# Mutations in a minibinder against a HigA2-like protein

The target is a bacterial protein containing a HigA2-like helix-turn-helix domain.

Target sequence: MSEENTPIEFIKSSGNVFEDLDLEDAEELLIRAKLGYTVRQILESRHLKQQEIATLLKIKQPEVSNLMKGKYHLFSEGRLFGFLNKLEQKIIIQIAQHRTGEPLQDVTLEK

Starting minibinder, 69 residues: LTRMERVRRLIRRIEATLRIAAIAIKMGSPEALEYRQAVGRLKDILAKLKRKLRRLEATGDDDDDDDDQ

This is the structural model for those sequences.
Amino acid sequence: MSEENTPIEFIKSSGNVFEDLDLEDAEELLIRAKLGYTVRQILESRHLKQQEIATLLKIKQPEVSNLMKGKYHLFSEGRLFGFLNKLEQKIIIQIAQHRTGEPLQDVTLEK
Amino acid sequence: LTRMERVRRLIRRIEATLRIAAIAIKMGSPEALEYRQAVGRLKDILAKLKRKLRRLEATGDDDDDDDDQ
Repeated sequence: MSEENTPIEFIKSSGNVFEDLDLEDAEELLIRAKLGYTVRQILESRHLKQQEIATLLKIKQPEVSNLMKGKYHLFSEGRLFGFLNKLEQKIIIQIAQHRTGEPLQDVTLEK
Repeated sequence: LTRMERVRRLIRRIEATLRIAAIAIKMGSPEALEYRQAVGRLKDILAKLKRKLRRLEATGDDDDDDDDQ
């Protein structure tokens, strides 16, 4: 595969690659991706084996494999919230007036 | 575009996106985080689209079979 230019017909990233590809539910897909990636990053920082992850999150090893492969859409937002709680993360939900030009839902990670 | 043509086009777009994502991740480009977050879903969509395309081809035609026909 070439390291340089690849002919690409899609529009450059807007910050949501699912939207750039005109996929349905692109905003929700991004939310799950952000939550799931955060779970994965924390698990990787703890250097846990997949069996240990399964025990910690109370899920089966095939689901751990999906999670660590980045298939975050296979987990509901509620399940992802639960994983974050088991990892000692606090979730704060803010509801604000929507303004034109911004997504209806977003996830922001604090330090 | 016909149903099959839409599926083939989307497959091509996702494949191209995955190639760019791999490069961006390897090089640490500004877009790397977005791609790391997205590639698992994109791969899953791609697999589903390829199965859908094989099913459409197996039902007998590459012709226009849009539901509005």

The site on the target combines nonpolar and aromatic helix residues, including V17, F18, L21, A33 and Y37, with H73 and the loops around G15, D22 and G70. The binder meets it with helices 1 and 2. All structures and binding outcomes here are computed, and none is measured. Each mutant is built from and compared with the reference, the best design at that point.

## 1. Y35→M

In mutant Y35→M, predicted target binding is greatly diminished. Binder Y35, on helix 2, only grazes target V17, yet with methionine the binder cannot be placed reliably. So slight a contact does not explain the loss.

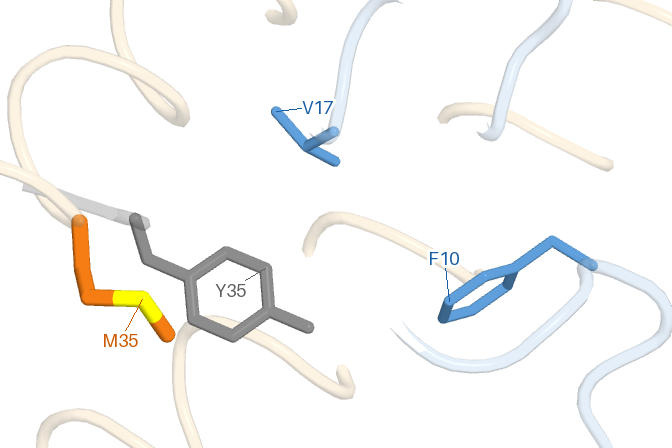
Y35→M laid onto the earlier design's pose, with the old side chain gray, the new one orange, and target F10 and V17 blue. The close-ups each come from a single predicted structure, whose polar contacts are dashed; the discussion ignores those that don't recur across predictions.

## 2. L10→I

The L10→I variant is expected to bind more weakly than the reference. Binder L10, on helix 1, rests against target L23, whereas the mutant has no well-defined binding mode. Isoleucine is similarly nonpolar but branches nearer the backbone, which may fit less well.

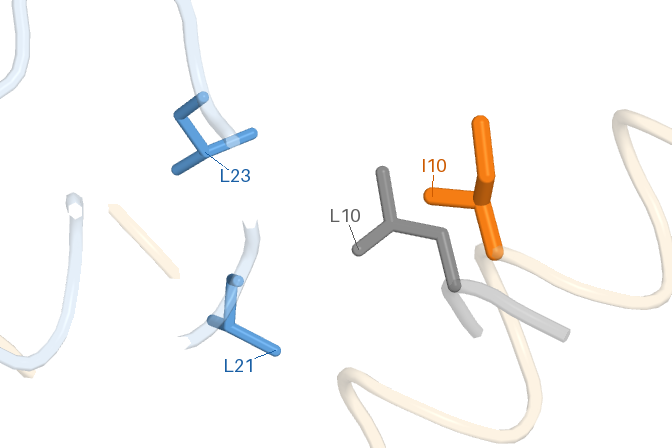
L10→I beside target L21 and L23.

## 3. E34→H/A38→L

Introduced into helix 2, E34→H/A38→L severely compromises the computed affinity. Binder E34 hydrogen-bonds to target S13 and the backbone of N16 and V17, while binder A38 sits against target F18. The mutant's placement is uncertain. Histidine may disrupt those bonds or leucine may crowd the ring, but the effects cannot be separated.

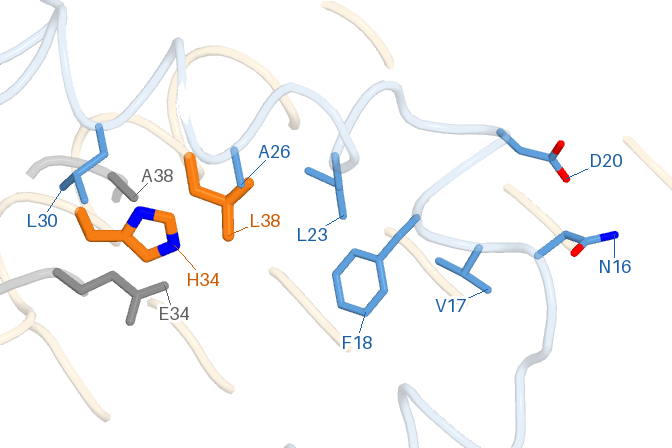
E34→H/A38→L among target residues including N16, V17, F18 and D20.

## 4. D44→N

For mutant D44→N, modelled binding falls sharply. Binder D44, on helix 2, touches and hydrogen-bonds to target H73, and no dependable complex emerges with asparagine. Because the two side chains are close in size, the negative charge or its hydrogen-bond acceptors probably matter.

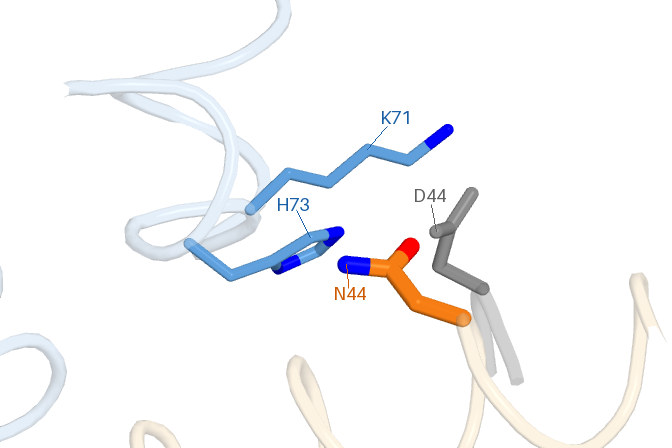
D44→N laid onto the earlier design's pose, near target K71 and H73.

## 5. G40→K

The G40→K variant is predicted to show weaker binding than the reference. Binder G40, on helix 2, lies just within reach of target K69 and G70. The mutant's pose is unresolved, but a long, positive side chain may be hard to accommodate beside this lysine-flanked loop.

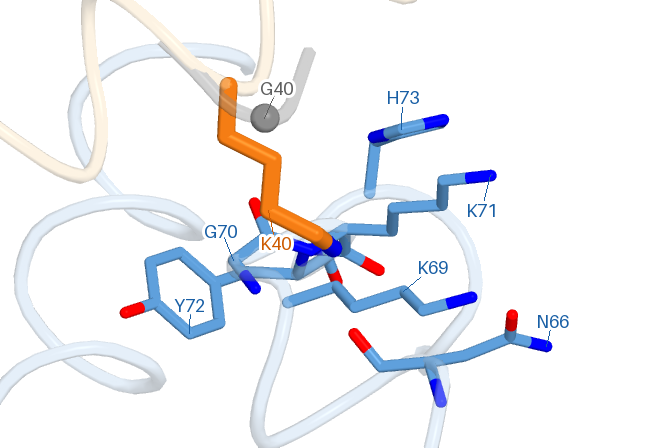
G40→K laid onto the earlier design's pose, with target N66 and K69 through H73.

## 6. R36→M/L42→V

With R36→M/L42→V in helix 2, predicted affinity is badly compromised. Binder R36 lies against target Y37, and binder L42 covers target V17 and F18. The mutant finds no convincing position. Valine may be too short for that nonpolar patch, although neither mutation is tested alone.

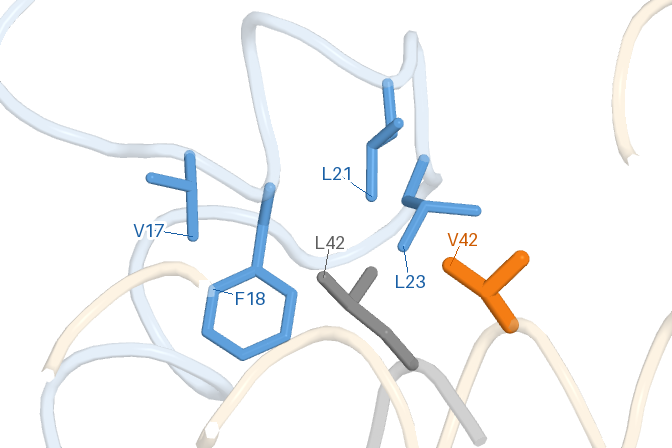
L42→V facing target V17, F18, L21 and L23.

## 7. R36→K

In mutant R36→K, predicted target binding is enhanced. Lysine lies against target Y37 as arginine does and keeps the positive charge, while binder E34 loses its hydrogen bond to the target N16 backbone. These contacts do not account for the gain. The mutant becomes the reference, and K36 is carried forward.

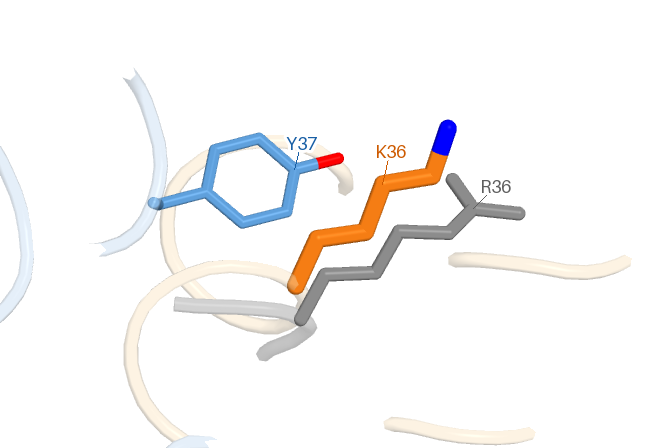
R36→K next to target Y37.

## 8. E34→L

The E34→L variant is expected to bind less tightly than the new reference. Binder E34 contacts target G15 and hydrogen-bonds to target S13 and the V17 backbone. With leucine, the binding geometry is uncertain. Its bulky, nonpolar end may sit poorly against these polar groups.

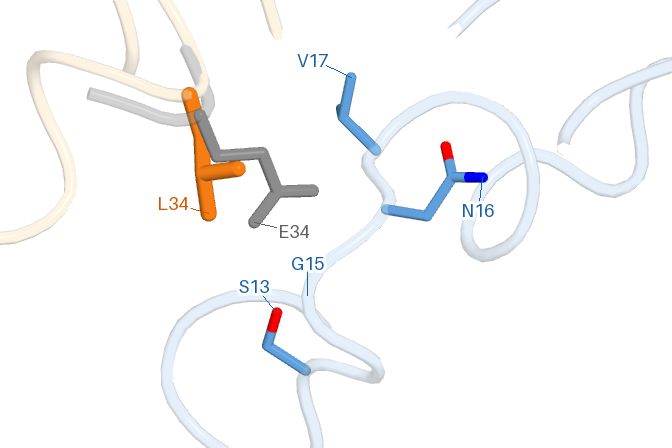
E34→L with target S13, G15, N16 and V17.

## 9. E34→V/K36→E

Introduced together, E34→V/K36→E leave the computed affinity roughly conserved. Binder V34 forfeits the glutamate's hydrogen bonds and only brushes target G15, while binder E36 stays against target Y37 and adds a hydrogen bond to it. The changes may offset each other, or each may matter little. Neither is kept.

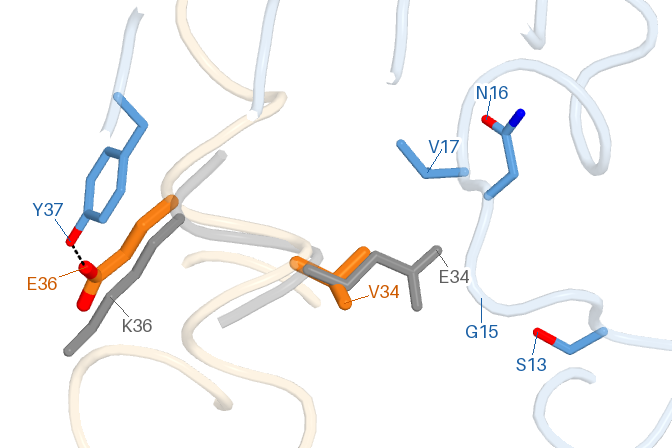
E34→V/K36→E with target S13, G15, N16, V17 and Y37.

## 10. E31→G/L42→V

For mutant E31→G/L42→V, modelled binding is strongly diminished. Binder E31, on helix 2, has only marginal contact with target K12, whereas binder L42 meets target V17 and F18. No reliable complex is obtained. A second large loss involving valine casts suspicion on shortening L42, though glycine could also loosen the helix.

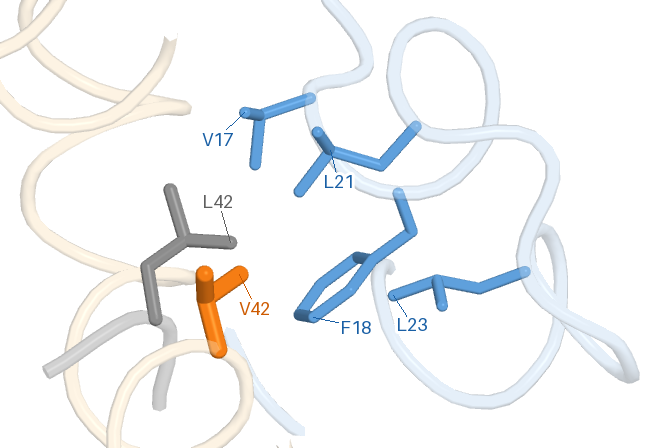
L42→V alongside target V17, F18, L21 and L23.

## 11. E34→Q

The E34→Q variant is predicted to bind on par with the reference. Glutamine stays against target G15 but gives up the hydrogen bonds to target S13 and V17. Those bonds therefore appear dispensable, and their absence alone is unlikely to explain the leucine result. The reference is unchanged.

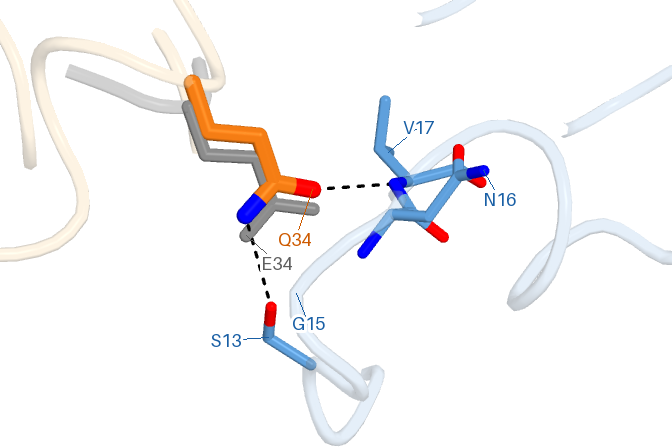
E34→Q near target S13, G15, N16 and V17.

## 12. E34→Q/R41→I

Introduced into helix 2, E34→Q/R41→I gives a greatly improved predicted affinity. Binder Q34 only skims target G15, N16 and V17. Binder R41 contacts target F18 and H73 and hydrogen-bonds to the latter. Isoleucine loses that bond but nestles among target F18, A33, Y72 and H73, retaining a backbone-to-backbone hydrogen bond with target G70.

Since E34→Q alone is neutral, the gain most likely comes from I41, whose compact nonpolar side chain seems to suit this largely aromatic pocket better than a charged one. Both mutations enter the reference.

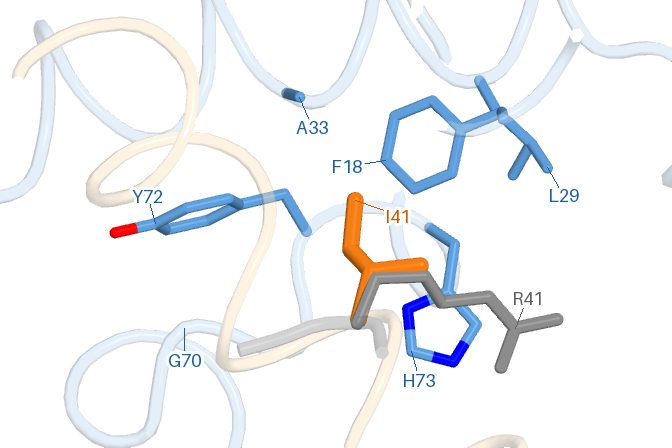
R41→I among target F18, L29, A33, G70, Y72 and H73.

## 13. G40→A/I45→V

In mutant G40→A/I45→V, computed binding is much diminished. Binder A40 presses on target G70, which glycine only approaches, and binder I41 loses its backbone hydrogen bond to that residue. Farther along helix 2, V45 loses the faint contact of I45 with target L23. The added methyl group may hold the target loop away, but its effect is not isolated.

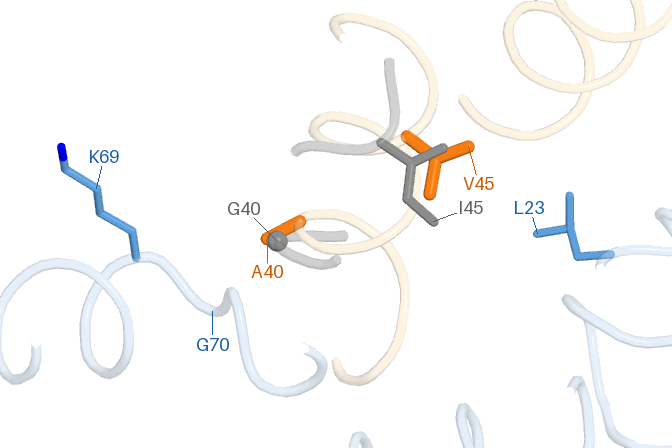
G40→A/I45→V with target L23, K69 and G70.

## 14. I41→F

The I41→F variant is expected to show weaker binding than the reference. Phenylalanine retains target F18 and H73 and reaches target L23 and L29, but loses A33, Y72 and the backbone bond to G70. The ring apparently cannot seat as isoleucine does, suggesting that shape matters as well as nonpolar character.

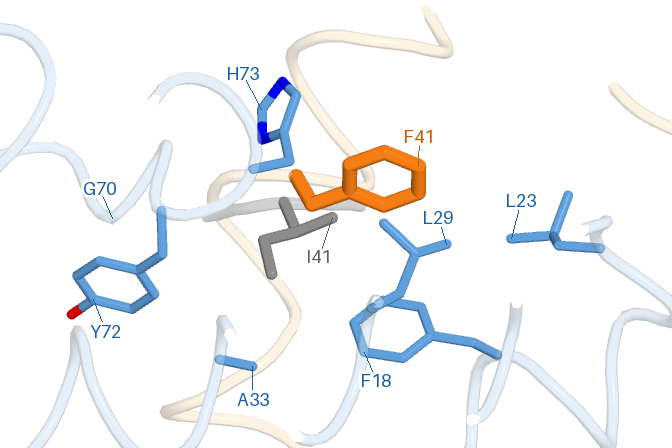
I41→F among target F18, L23, L29, A33, G70, Y72 and H73.

## 15. R13→A/I41→Y

With R13→A/I41→Y, modelled affinity is severely compromised. Binder R13, on helix 1, forms a salt bridge with target D22 and hydrogen-bonds to the backbone of target D20 and L21. Alanine keeps only a glancing contact with L21. Binder Y41 meets target F18, L29 and H73 but, like phenylalanine, loses A33, Y72 and the G70 bond. Both mutations plausibly contribute.

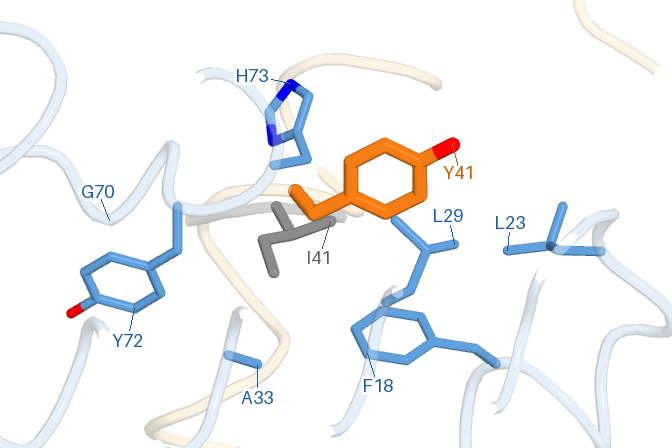
I41→Y among target F18, L23, L29, A33, G70, Y72 and H73.

## 16. L10→R

In mutant L10→R, predicted target binding is preserved. Arginine maintains contact with target L23 and adds a hydrogen bond to the target D22 backbone. Binder T17 and L42 now meet target L21, and binder Q34 bonds to the target V17 backbone, while binder R13 loses its bond to the L21 backbone. The added contacts bring no clear net benefit, and L10 stays.

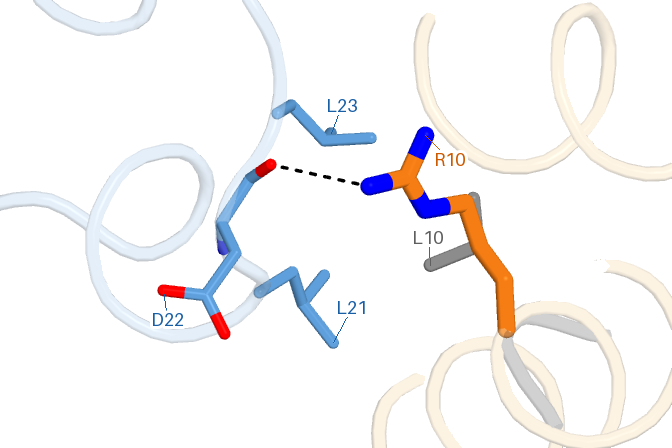
L10→R beside target L21, D22 and L23.

## 17. Q34→E/Q37→M

The Q34→E/Q37→M variant is expected to bind about as well as the reference. Binder E34 regains contact with target G15, and binder L42 reaches target L21. On helix 2, M37 lies against target A33, K34 and Y37 just as glutamine does, suggesting that length matters more than polarity here. Neither mutation is retained.

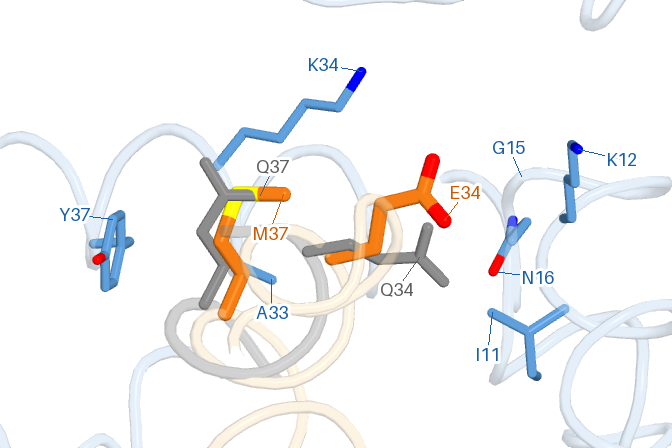
Q34→E/Q37→M with target residues including G15, N16, A33, K34 and Y37.

## The resulting design

The best design is mutant 12, which carries E34→Q/R36→K/R41→I relative to the start. It is predicted to bind far better than the starting binder, and its interface is modelled with confidence.

Final sequence: LTRMERVRRLIRRIEATLRIAAIAIKMGSPEALQYKQAVGILKDILAKLKRKLRRLEATGDDDDDDDDQ

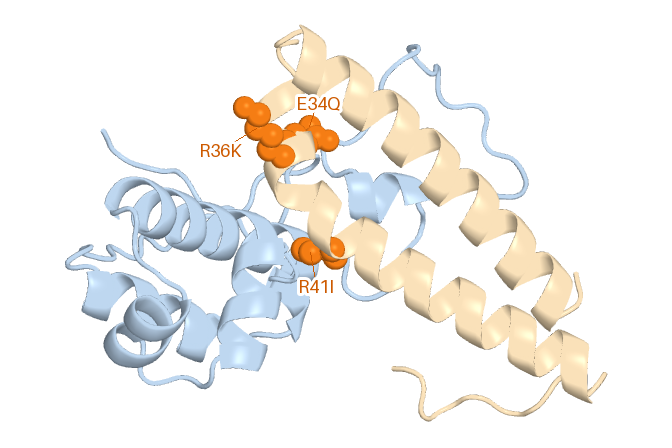
The whole final complex, with the target pale blue, the binder pale orange, and side chains that differ from the start as orange spheres.

## What the target wants from a binder

The predictions favor a compact, branched, nonpolar residue at binder position 41, where isoleucine fits among target F18, A33, Y72 and H73 and keeps the backbone bond to G70. They also favor aspartate at binder position 44, which in the final design hydrogen-bonds to target H73 and forms a salt bridge with K71. At binder position 36, against target Y37, lysine is preferred to arginine.

Binder L10, I14, A38 and L42 cover the target's nonpolar V17, F18, L21 and L23, while binder R13 pairs with target D22. Keeping R13, A38 and L42 looks prudent, although the evidence comes only from double mutants. There is more latitude at binder position 10 (leucine or arginine), 34 (glutamate or glutamine) and probably 37 (glutamine or methionine).

The predictions disfavor arginine or aromatic rings at binder position 41, asparagine at 44, and probably anything larger than glycine at 40. They also argue against isoleucine at 10, leucine at 34 and methionine at 35, even though the original Y35 hardly reaches the target.